The target was a thiol:disulfide interchange protein DsbD N-terminal domain-containing protein from Actinomycetes: MHRALLAVVAAASLAQGCAAAGASSPSAELSGRLDDSGVTVVAALTTGPDGTRQVRAVFSPQKLGFHLYSMDLPPGGVSGLGVPTTVTVGGSLRAAGSPTADSPVRNLRIEELDVDLPVYPDGPVTIAVPVRRTGNGRAEVVVTYGACSPSSCLAPVRDRVIALVPVGT

The starting design was a 64-residue minibinder: MKKEYKNLDKFEGMFNVSEEQKKDPKTIEFLDKLEKEAGAITDEDPEKSSEIAIKLYKEYLKKQ

Predicted starting complex, target first:
Amino acid sequence: MHRALLAVVAAASLAQGCAAAGASSPSAELSGRLDDSGVTVVAALTTGPDGTRQVRAVFSPQKLGFHLYSMDLPPGGVSGLGVPTTVTVGGSLRAAGSPTADSPVRNLRIEELDVDLPVYPDGPVTIAVPVRRTGNGRAEVVVTYGACSPSSCLAPVRDRVIALVPVGT
Amino acid sequence: MKKEYKNLDKFEGMFNVSEEQKKDPKTIEFLDKLEKEAGAITDEDPEKSSEIAIKLYKEYLKKQ
Repeated sequence: MHRALLAVVAAASLAQGCAAAGASSPSAELSGRLDDSGVTVVAALTTGPDGTRQVRAVFSPQKLGFHLYSMDLPPGGVSGLGVPTTVTVGGSLRAAGSPTADSPVRNLRIEELDVDLPVYPDGPVTIAVPVRRTGNGRAEVVVTYGACSPSSCLAPVRDRVIALVPVGT
Repeated sequence: MKKEYKNLDKFEGMFNVSEEQKKDPKTIEFLDKLEKEAGAITDEDPEKSSEIAIKLYKEYLKKQ
């Protein structure tokens, strides 16, 4: 019956393609992915509506209740705690501006140590870096991150290279 | 026997300990415990590894 099929997906088959949800990808020409230490990172070279090119890196903690640290966290952390989330570029890519994040920074209090840590809200955060590309050589994104919950942290990933490849290859 | 830590690089940047601090007996004790109790299980149970590591680091800071 139509209804059984429709109940599964007909009107609600809004989800097919869900490609719109991959908003970072509609204009993306290159992309790469890393799954490590409880975080999925998808990085892409994109062109914005004004013609500017950016690397956009989406850091998505795989479990609920996990967050990432602000890119403005000091490199040594606060009281030695924290791993700043960083995105740099390499190979055929050159940075053309400062990184920006799409999420506000909040203070996470560690009561036992009387410190506040700058973090992004739980869940995904996107960091964008304006770039120029010279030639057709290998385009690379280099990431550092460490995801934490209020009671635990996952192993940090440091200076991990994500090679960007043509979308659809 | 020279102490080599095989599993501490997974905590690099999480607990920033200087090269000078690594010569202090209290810091060496922390690093030894970190390796044995947290580092050794990071692959099997990364959340538990982190809970132990943070507990050990807090204890280390309180001894400073």

The site on the target consisted mostly of loops: a glycine-rich stretch from Pro75 to Pro84, which included Leu81, and a segment from Cys148 to Pro156. Strand residues such as Ile110 and Arg158 and the helical Glu112 and Leu113 also contributed. All structures and binding effects described here were predicted by computation, and none was measured in a laboratory. Each variant was made from and compared with the best design at that point, called the parent. Mutations were always in the binder, and every residue numbered above 64 belonged to the target.

Variant 1 introduced p.Asp9Trp and p.Gly13Glu into helix 1 of the starting design, which had no reliable placement on the target and thus no assignable contacts. The pair was inferior by the score and was discarded. Placement remained uncertain, leaving no structural explanation.

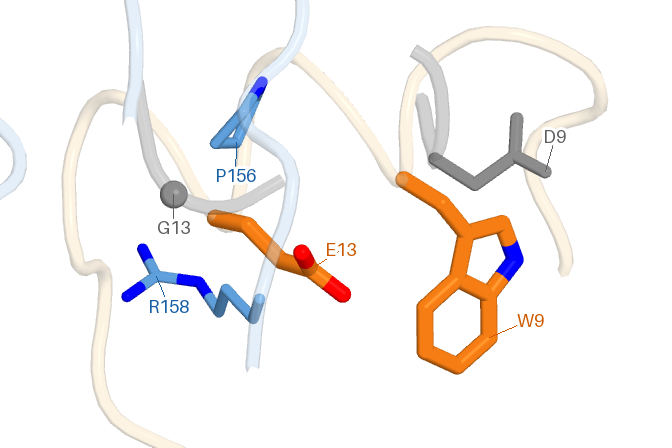
Mutations p.Gly13Glu and p.Asp9Trp, with the old binder overlaid on the new pose, old side chains in gray, new ones in orange and target Pro156 and Arg158 in blue. Each close-up shows one of several predicted models, with close polar atoms joined by dashes; only those that persist from model to model count as bonds in the text.

Variant 2 carried p.Asn16Tyr, at a binder loop position with no defined partners. It was computed to be unfavorable, and the starting design stayed the parent. This model was also too uncertain to interpret.

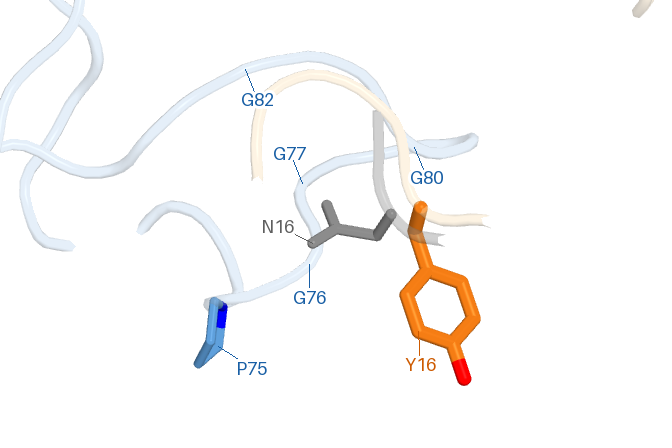
Mutation p.Asn16Tyr with target Pro75, Gly76, Gly77, Gly80 and Gly82.

In variant 3, p.Glu47Lys reversed a charge in helix 4, where contacts were likewise undefined. Superior by the score, it became the parent. The binder now had a credible placement, although Lys47 only grazed target Ser151, too little contact to explain the gain.

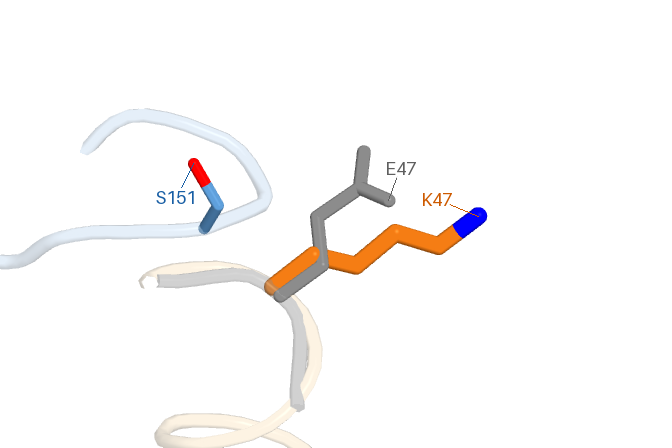
Mutation p.Glu47Lys with target Ser151, the old binder overlaid on the new pose.

Variant 4, p.Ser50Ala, removed the hydroxyl from a helix 4 residue resting against target Ser151. The change was computed to be favorable and was kept. Ala50 made the same contact, so the benefit may have come from alanine's greater helix propensity or the lower cost of burying a nonpolar group.

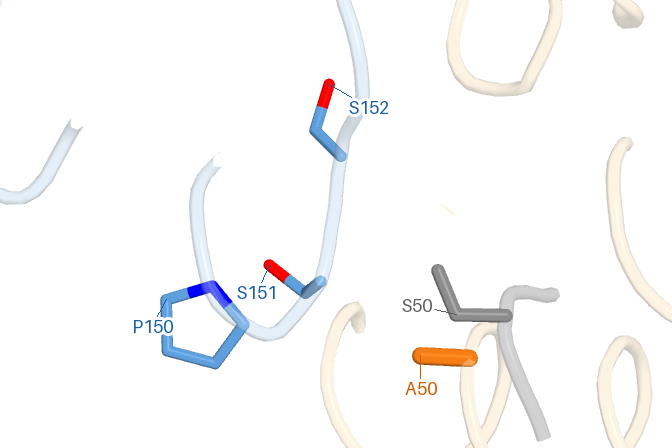
Mutation p.Ser50Ala with target Pro150, Ser151 and Ser152.

Variant 5 combined p.Pro46Ile and p.Tyr57Ile in helix 4. Pro46 had brushed target Ser151, while Tyr57 had hydrogen-bonded to the Ser79 backbone and lain against Leu81 and Leu113. The result was far inferior by the score. The binder could no longer be placed reliably, plausibly because isoleucine lacked tyrosine's reach and hydroxyl, though neither mutation was tested alone.

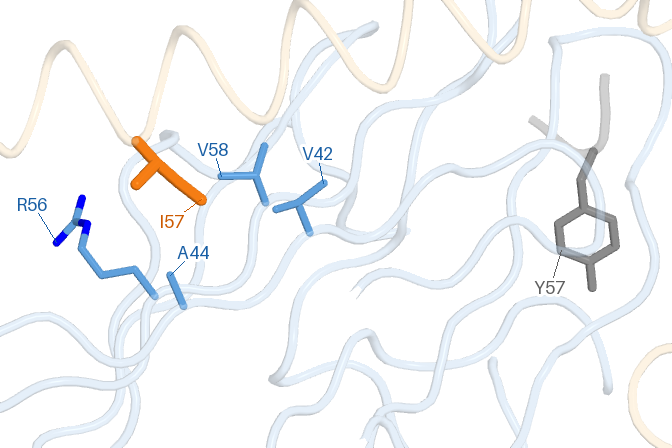
Mutation p.Tyr57Ile with target Val42, Ala44, Arg56 and Val58, the old binder overlaid on the new pose.

Variant 6 comprised p.Asp9Asn, p.Met14Gln and p.Asn16Ala. Met14 had packed against target Cys153, which Asp9 only grazed. Asn16 had hydrogen-bonded to Arg158 and the backbones of Gly76, Gly80 and Gly82. The set was computed to be strongly unfavorable and gave no dependable complex. Losing the nonpolar contact at position 14, the amide at 16 or both may have been responsible.

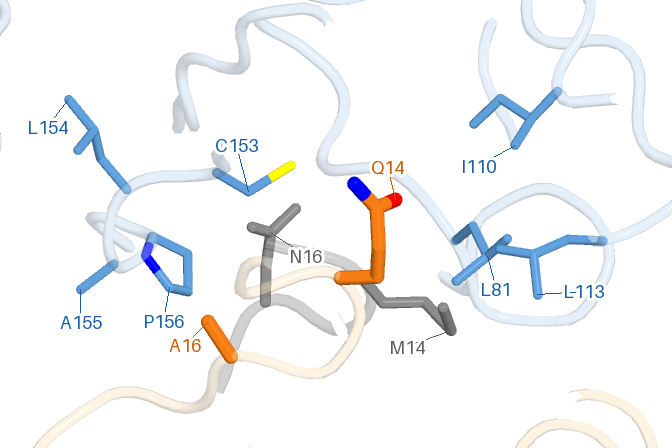
Mutations p.Asn16Ala and p.Met14Gln with target residues including Leu81, Ile110 and Cys153, the old binder overlaid on the new pose.

In variant 7, p.Ile54Ala shortened a helix 4 side chain that had contacted target Ile110, Glu112 and Leu113. By the score it was far inferior, and the binding mode became uncertain. Because alanine suits helices well, lost hydrophobic packing was a likelier cause than a disrupted helix.

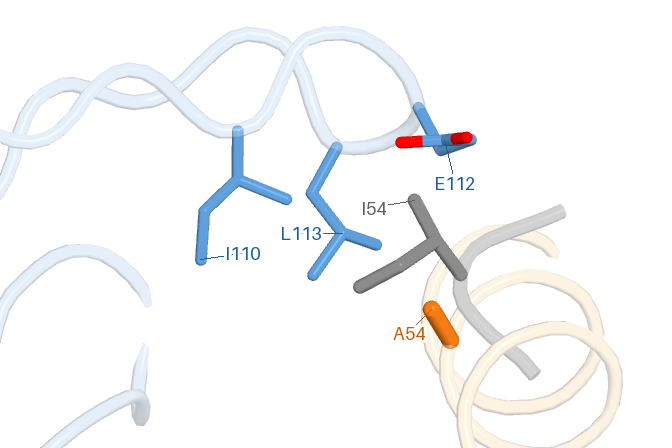
Mutation p.Ile54Ala with target Ile110, Glu112 and Leu113.

Variant 8 paired p.Met14Phe with p.Val17Leu. Met14 had rested on target Cys153, whereas loop residue Val17 had no consistent partner. The pair was computed to be favorable, and both were carried forward. Phe14 retained Cys153, reached Leu81 and Ile110, and formed a main-chain hydrogen bond with Gly82. Binder Phe15 also gained Leu81, and the Asn16 side chain traded hydrogen bonds to Gly76 and Gly80 for one to the Pro75 backbone. Since Leu17 made no lasting contact, the aromatic ring was the more plausible contributor, although its effect was not isolated.

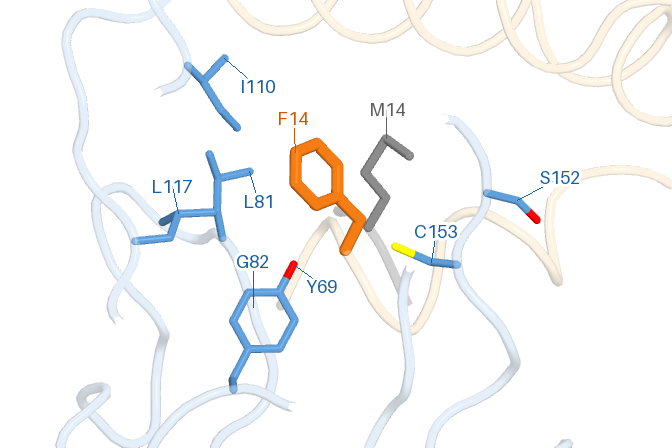
Mutation p.Met14Phe with target residues including Leu81, Gly82, Ile110 and Cys153.

Variant 9 carried p.Glu12Ile and p.Phe14Gln. Glu12 had lightly touched target Pro156, and Phe14 had bridged Leu81, Ile110 and Cys153. This design was far inferior by the score and lacked a trustworthy pose. A polar amide was probably a poor match for that nonpolar patch, although Ile12 could also have contributed.

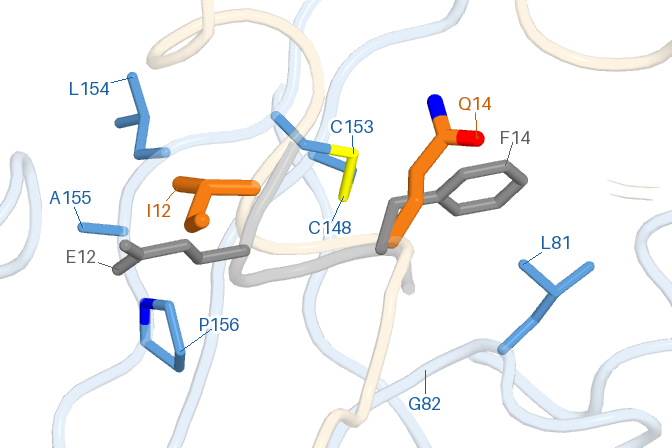
Mutations p.Phe14Gln and p.Glu12Ile with target residues including Leu81, Cys153 and Pro156.

In variant 10, p.Asn16Tyr accompanied p.Lys58Arg. Asn16 had hydrogen-bonded to target Pro75, Gly80, Gly82 and Arg158, and Lys58 in helix 4 had leaned on Leu113. The computed effect was strongly unfavorable, with no reliable placement. Tyrosine may have been too bulky for the glycine-rich loop, while the role of Arg58 remained unresolved.

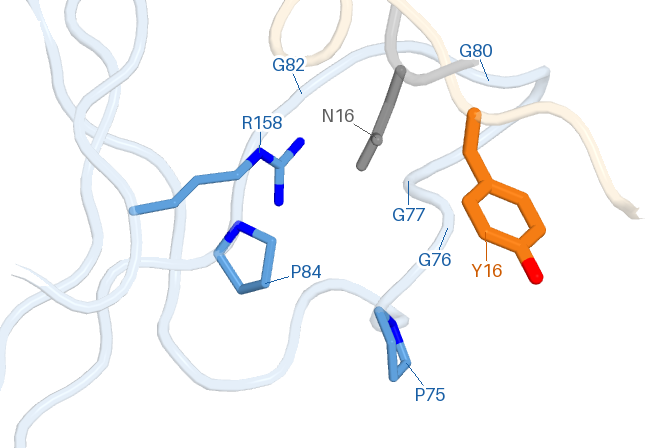
Mutation p.Asn16Tyr with target residues including Pro75, Gly80, Gly82 and Arg158.

Variant 11 joined p.Asp9Met to p.Pro46Thr. Both old residues had been peripheral, Asp9 skimming target Cys153 and Ala155, and Pro46 skimming Ser151. The variant was far inferior by the score, and its pose was indeterminate. Such marginal contacts did not explain so large a loss.

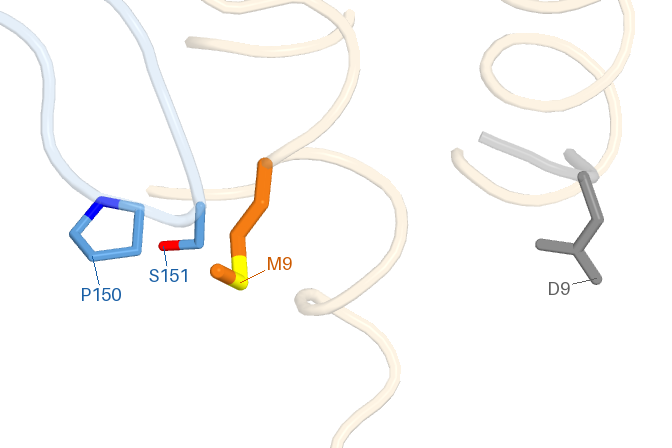
Mutation p.Asp9Met with target Pro150 and Ser151, the old binder overlaid on the new pose.

Variant 12 introduced p.Gly13Phe, p.Phe14Tyr and p.Asn16Trp. Gly13 had lain just within reach of target residues including Tyr69, Val83, Cys148 and Pro156. Phe14 had occupied the Leu81 patch, and Asn16 the glycine-rich loop. The combination was computed to be highly unfavorable and yielded no credible complex. Crowding was a reasonable inference, since each mutation added bulk where the chains already met.

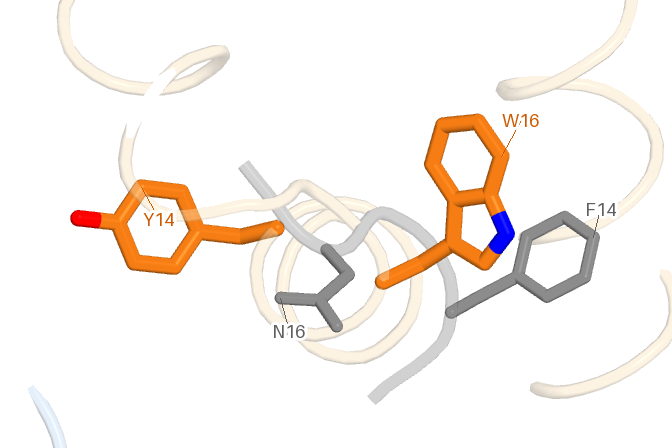
Mutations p.Asn16Trp and p.Phe14Tyr, the old binder overlaid on the new pose, with no target residue near enough to draw.

In variant 13, p.Asp9Pro replaced the helix 1 aspartate bordering target Cys153 and Ala155. It was inferior to the parent by the score. Pro9 made only glancing contacts with those residues and Leu154. Lacking a backbone amide hydrogen, proline may have disturbed the helix while adding little packing.

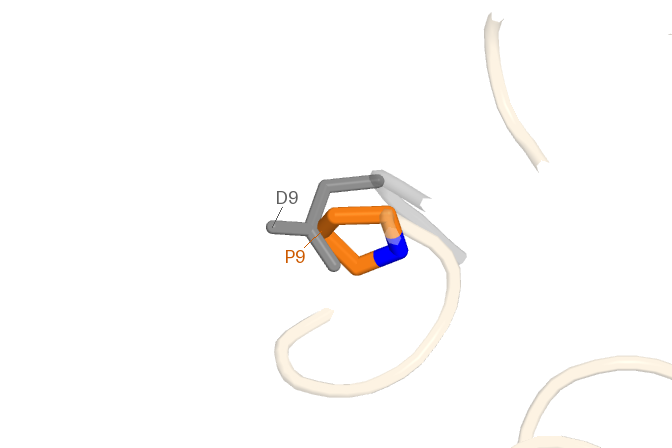
Mutation p.Asp9Pro, with no target residue near enough to draw.

Variant 14, p.Asn16Ser, shortened the residue that had linked target Arg158 with the backbones of Pro75, Gly80 and Gly82. This single change was computed to be strongly unfavorable. Ser16 lay against Gly80 and kept that main-chain hydrogen bond but lost the others, and binder Phe14 no longer packed against Leu81 or Ile110. The asparagine amide thus appeared both to engage the loop and to help seat the nearby ring.

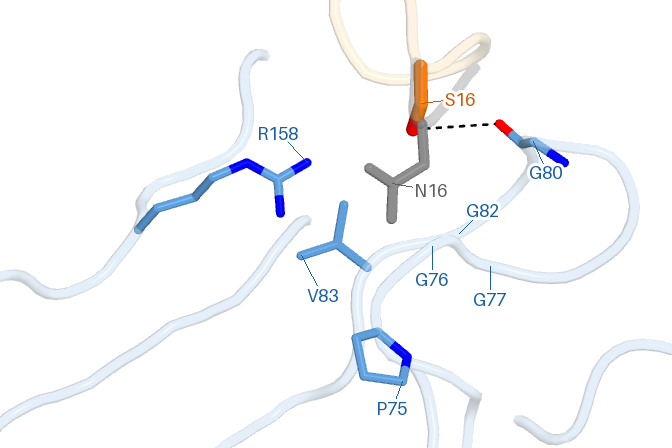
Mutation p.Asn16Ser with target residues including Pro75, Gly80, Gly82 and Arg158.

Variant 15 combined p.Glu12Phe, p.Phe15Ile and p.Lys47Glu. Glu12 and Lys47 had grazed target Pro156 and Ser151, respectively, and loop residue Phe15 had rested on Leu81. The variant was superior by the score and became the parent. Phe12 packed against Pro156, whereas Ile15 only brushed Gly80 and Leu81, and Glu47 remained marginal. A main-chain hydrogen bond from binder Lys10 to Cys153 disappeared, as did the packing of Ile54 on Ile110. Aromatic rings pair well with proline, which may have outweighed these losses. The return to glutamate showed that Lys47 was dispensable in this background.

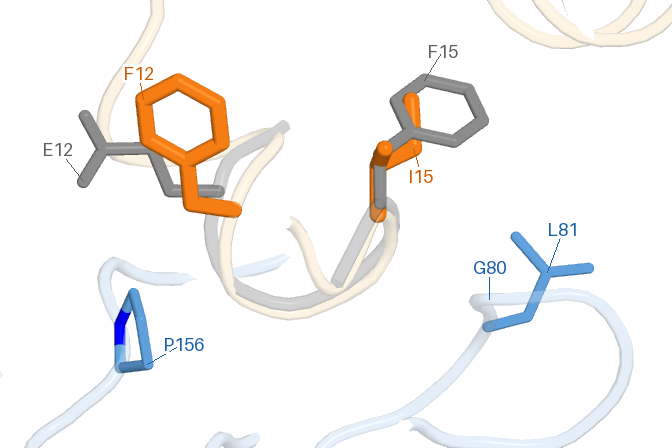
Mutations p.Glu12Phe and p.Phe15Ile with target Gly80, Leu81 and Pro156.

Variant 16 carried p.Lys10His and p.Ile15Phe. Lys10 in helix 1 had made faint contact with target Cys153, Leu154 and Ala155, as had Ile15 with Gly80 and Leu81. Computed to be favorable, the pair was retained. His10 settled against Leu154, and the restored Phe15 regained its packing on Leu81. Either ring could have helped by covering a leucine more fully.

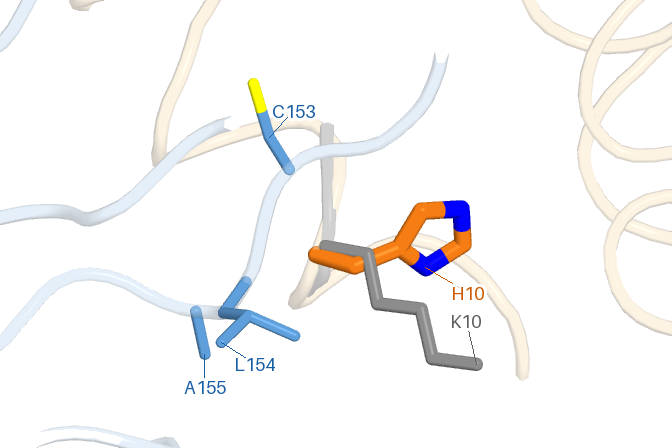
Mutation p.Lys10His with target Cys153, Leu154 and Ala155.

Variant 17 comprised p.Phe14Gln, p.Asn16Tyr and p.Ile54Val. Phe14 had contacted target Leu81 and Cys153, Asn16 the glycine-rich loop and Arg158, and Ile54 both Glu112 and Leu113. The design was far inferior by the score and could not be positioned with confidence. Nonpolar packing and hydrogen bonding probably both suffered, but the individual effects were inseparable.

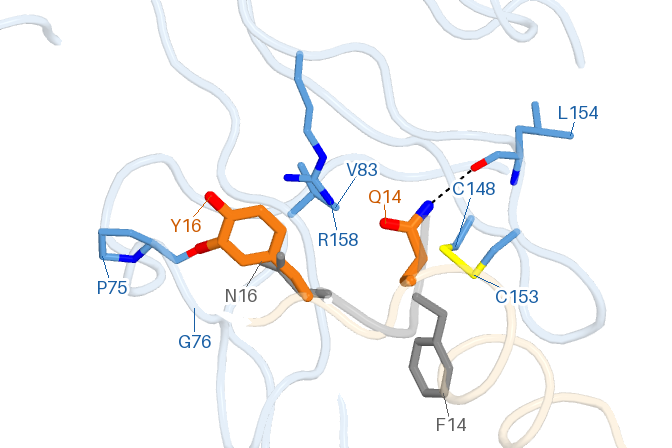
Mutations p.Phe14Gln and p.Asn16Tyr with target residues including Pro75, Gly76, Cys153 and Arg158.

In variant 18, p.Tyr57His exchanged the side chain that had hydrogen-bonded to the target Ser79 backbone and covered Leu81 and Leu113. Its computed effect was strongly unfavorable. His57 kept only Leu81. Elsewhere, binder Ala50 lost its packing on Ser151 and Ile54 on Glu112, although Phe14 regained Ile110. The smaller, more polar ring apparently could not span tyrosine's partners, which may have unsettled helix 4.

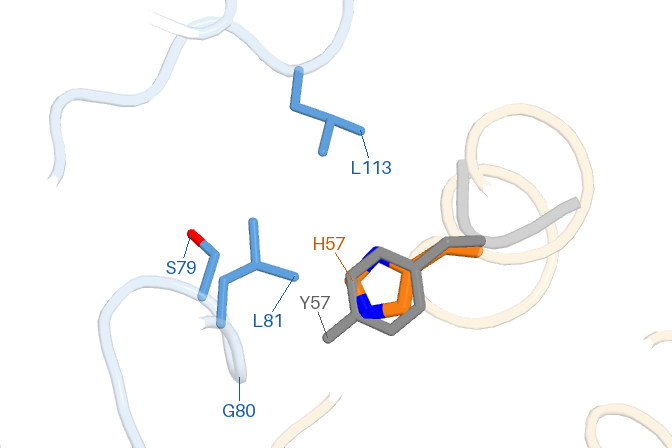
Mutation p.Tyr57His with target Ser79, Gly80, Leu81 and Leu113.

Variant 19 paired p.Leu17Gln with p.Tyr57Phe. Leu17 had lacked a persistent target contact, while Tyr57 had engaged Ser79, Leu81 and Leu113. The pair was far inferior by the score, and no dependable pose remained. Loss of the hydroxyl that bonded to Ser79 was a likely cause, but an effect of Gln17 on the binder loop could not be excluded.

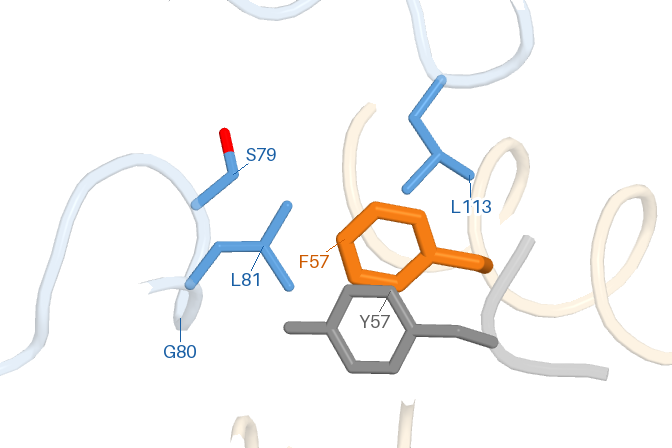
Mutation p.Tyr57Phe with target Ser79, Gly80, Leu81 and Leu113.

The best design overall was variant 16: MKKEYKNLDHFFGFFNLSEEQKKDPKTIEFLDKLEKEAGAITDEDPEKSAEIAIKLYKEYLKKQ

It was far superior to the starting design by the score and had a confidently predicted interface. Its net mutations were p.Lys10His, p.Glu12Phe, p.Met14Phe, p.Val17Leu and p.Ser50Ala, positions 15 and 47 having reverted.

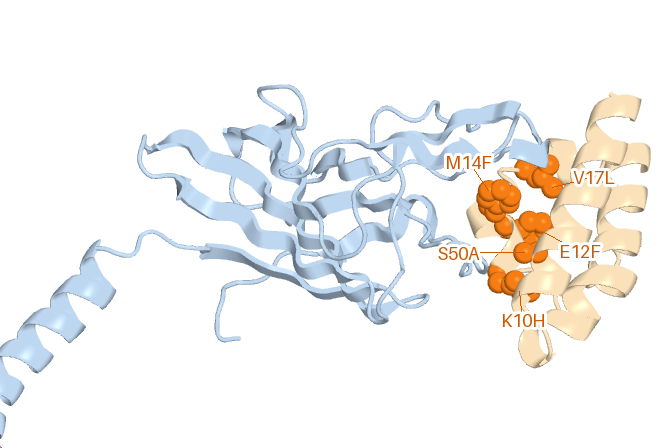
The final complex, with the target in pale blue, the binder in pale orange and side chains that differed from the start as orange spheres.

Taken together, the predictions favored nonpolar packing combined with hydrogen bonds to the target's loop backbone. Binder Asn16 supplied a compact amide for the glycine-rich loop and Arg158, Ile54 supplied hydrophobic bulk against Glu112 and Leu113, and Tyr57 offered a ring to Leu81 and Leu113 and a hydroxyl to Ser79. Single mutations supported each of these, as well as a preference for Ala50 over serine beside target Ser151. Evidence from combined mutations favored rings in helix 1 and the following loop: His10 on Leu154, Phe12 on Pro156, Phe14 on Leu81 and Cys153, and Phe15 on Leu81. Binder Lys58 completed the modelled interface by packing against Leu113 and forming a salt bridge with Glu112. The predictions disfavored shrinking or enlarging Asn16, truncating Ile54, replacing Tyr57 and placing proline at position 9. Less directly, since these changes came only in combinations, they also argued against a polar residue at position 14 or a large side chain in place of Gly13.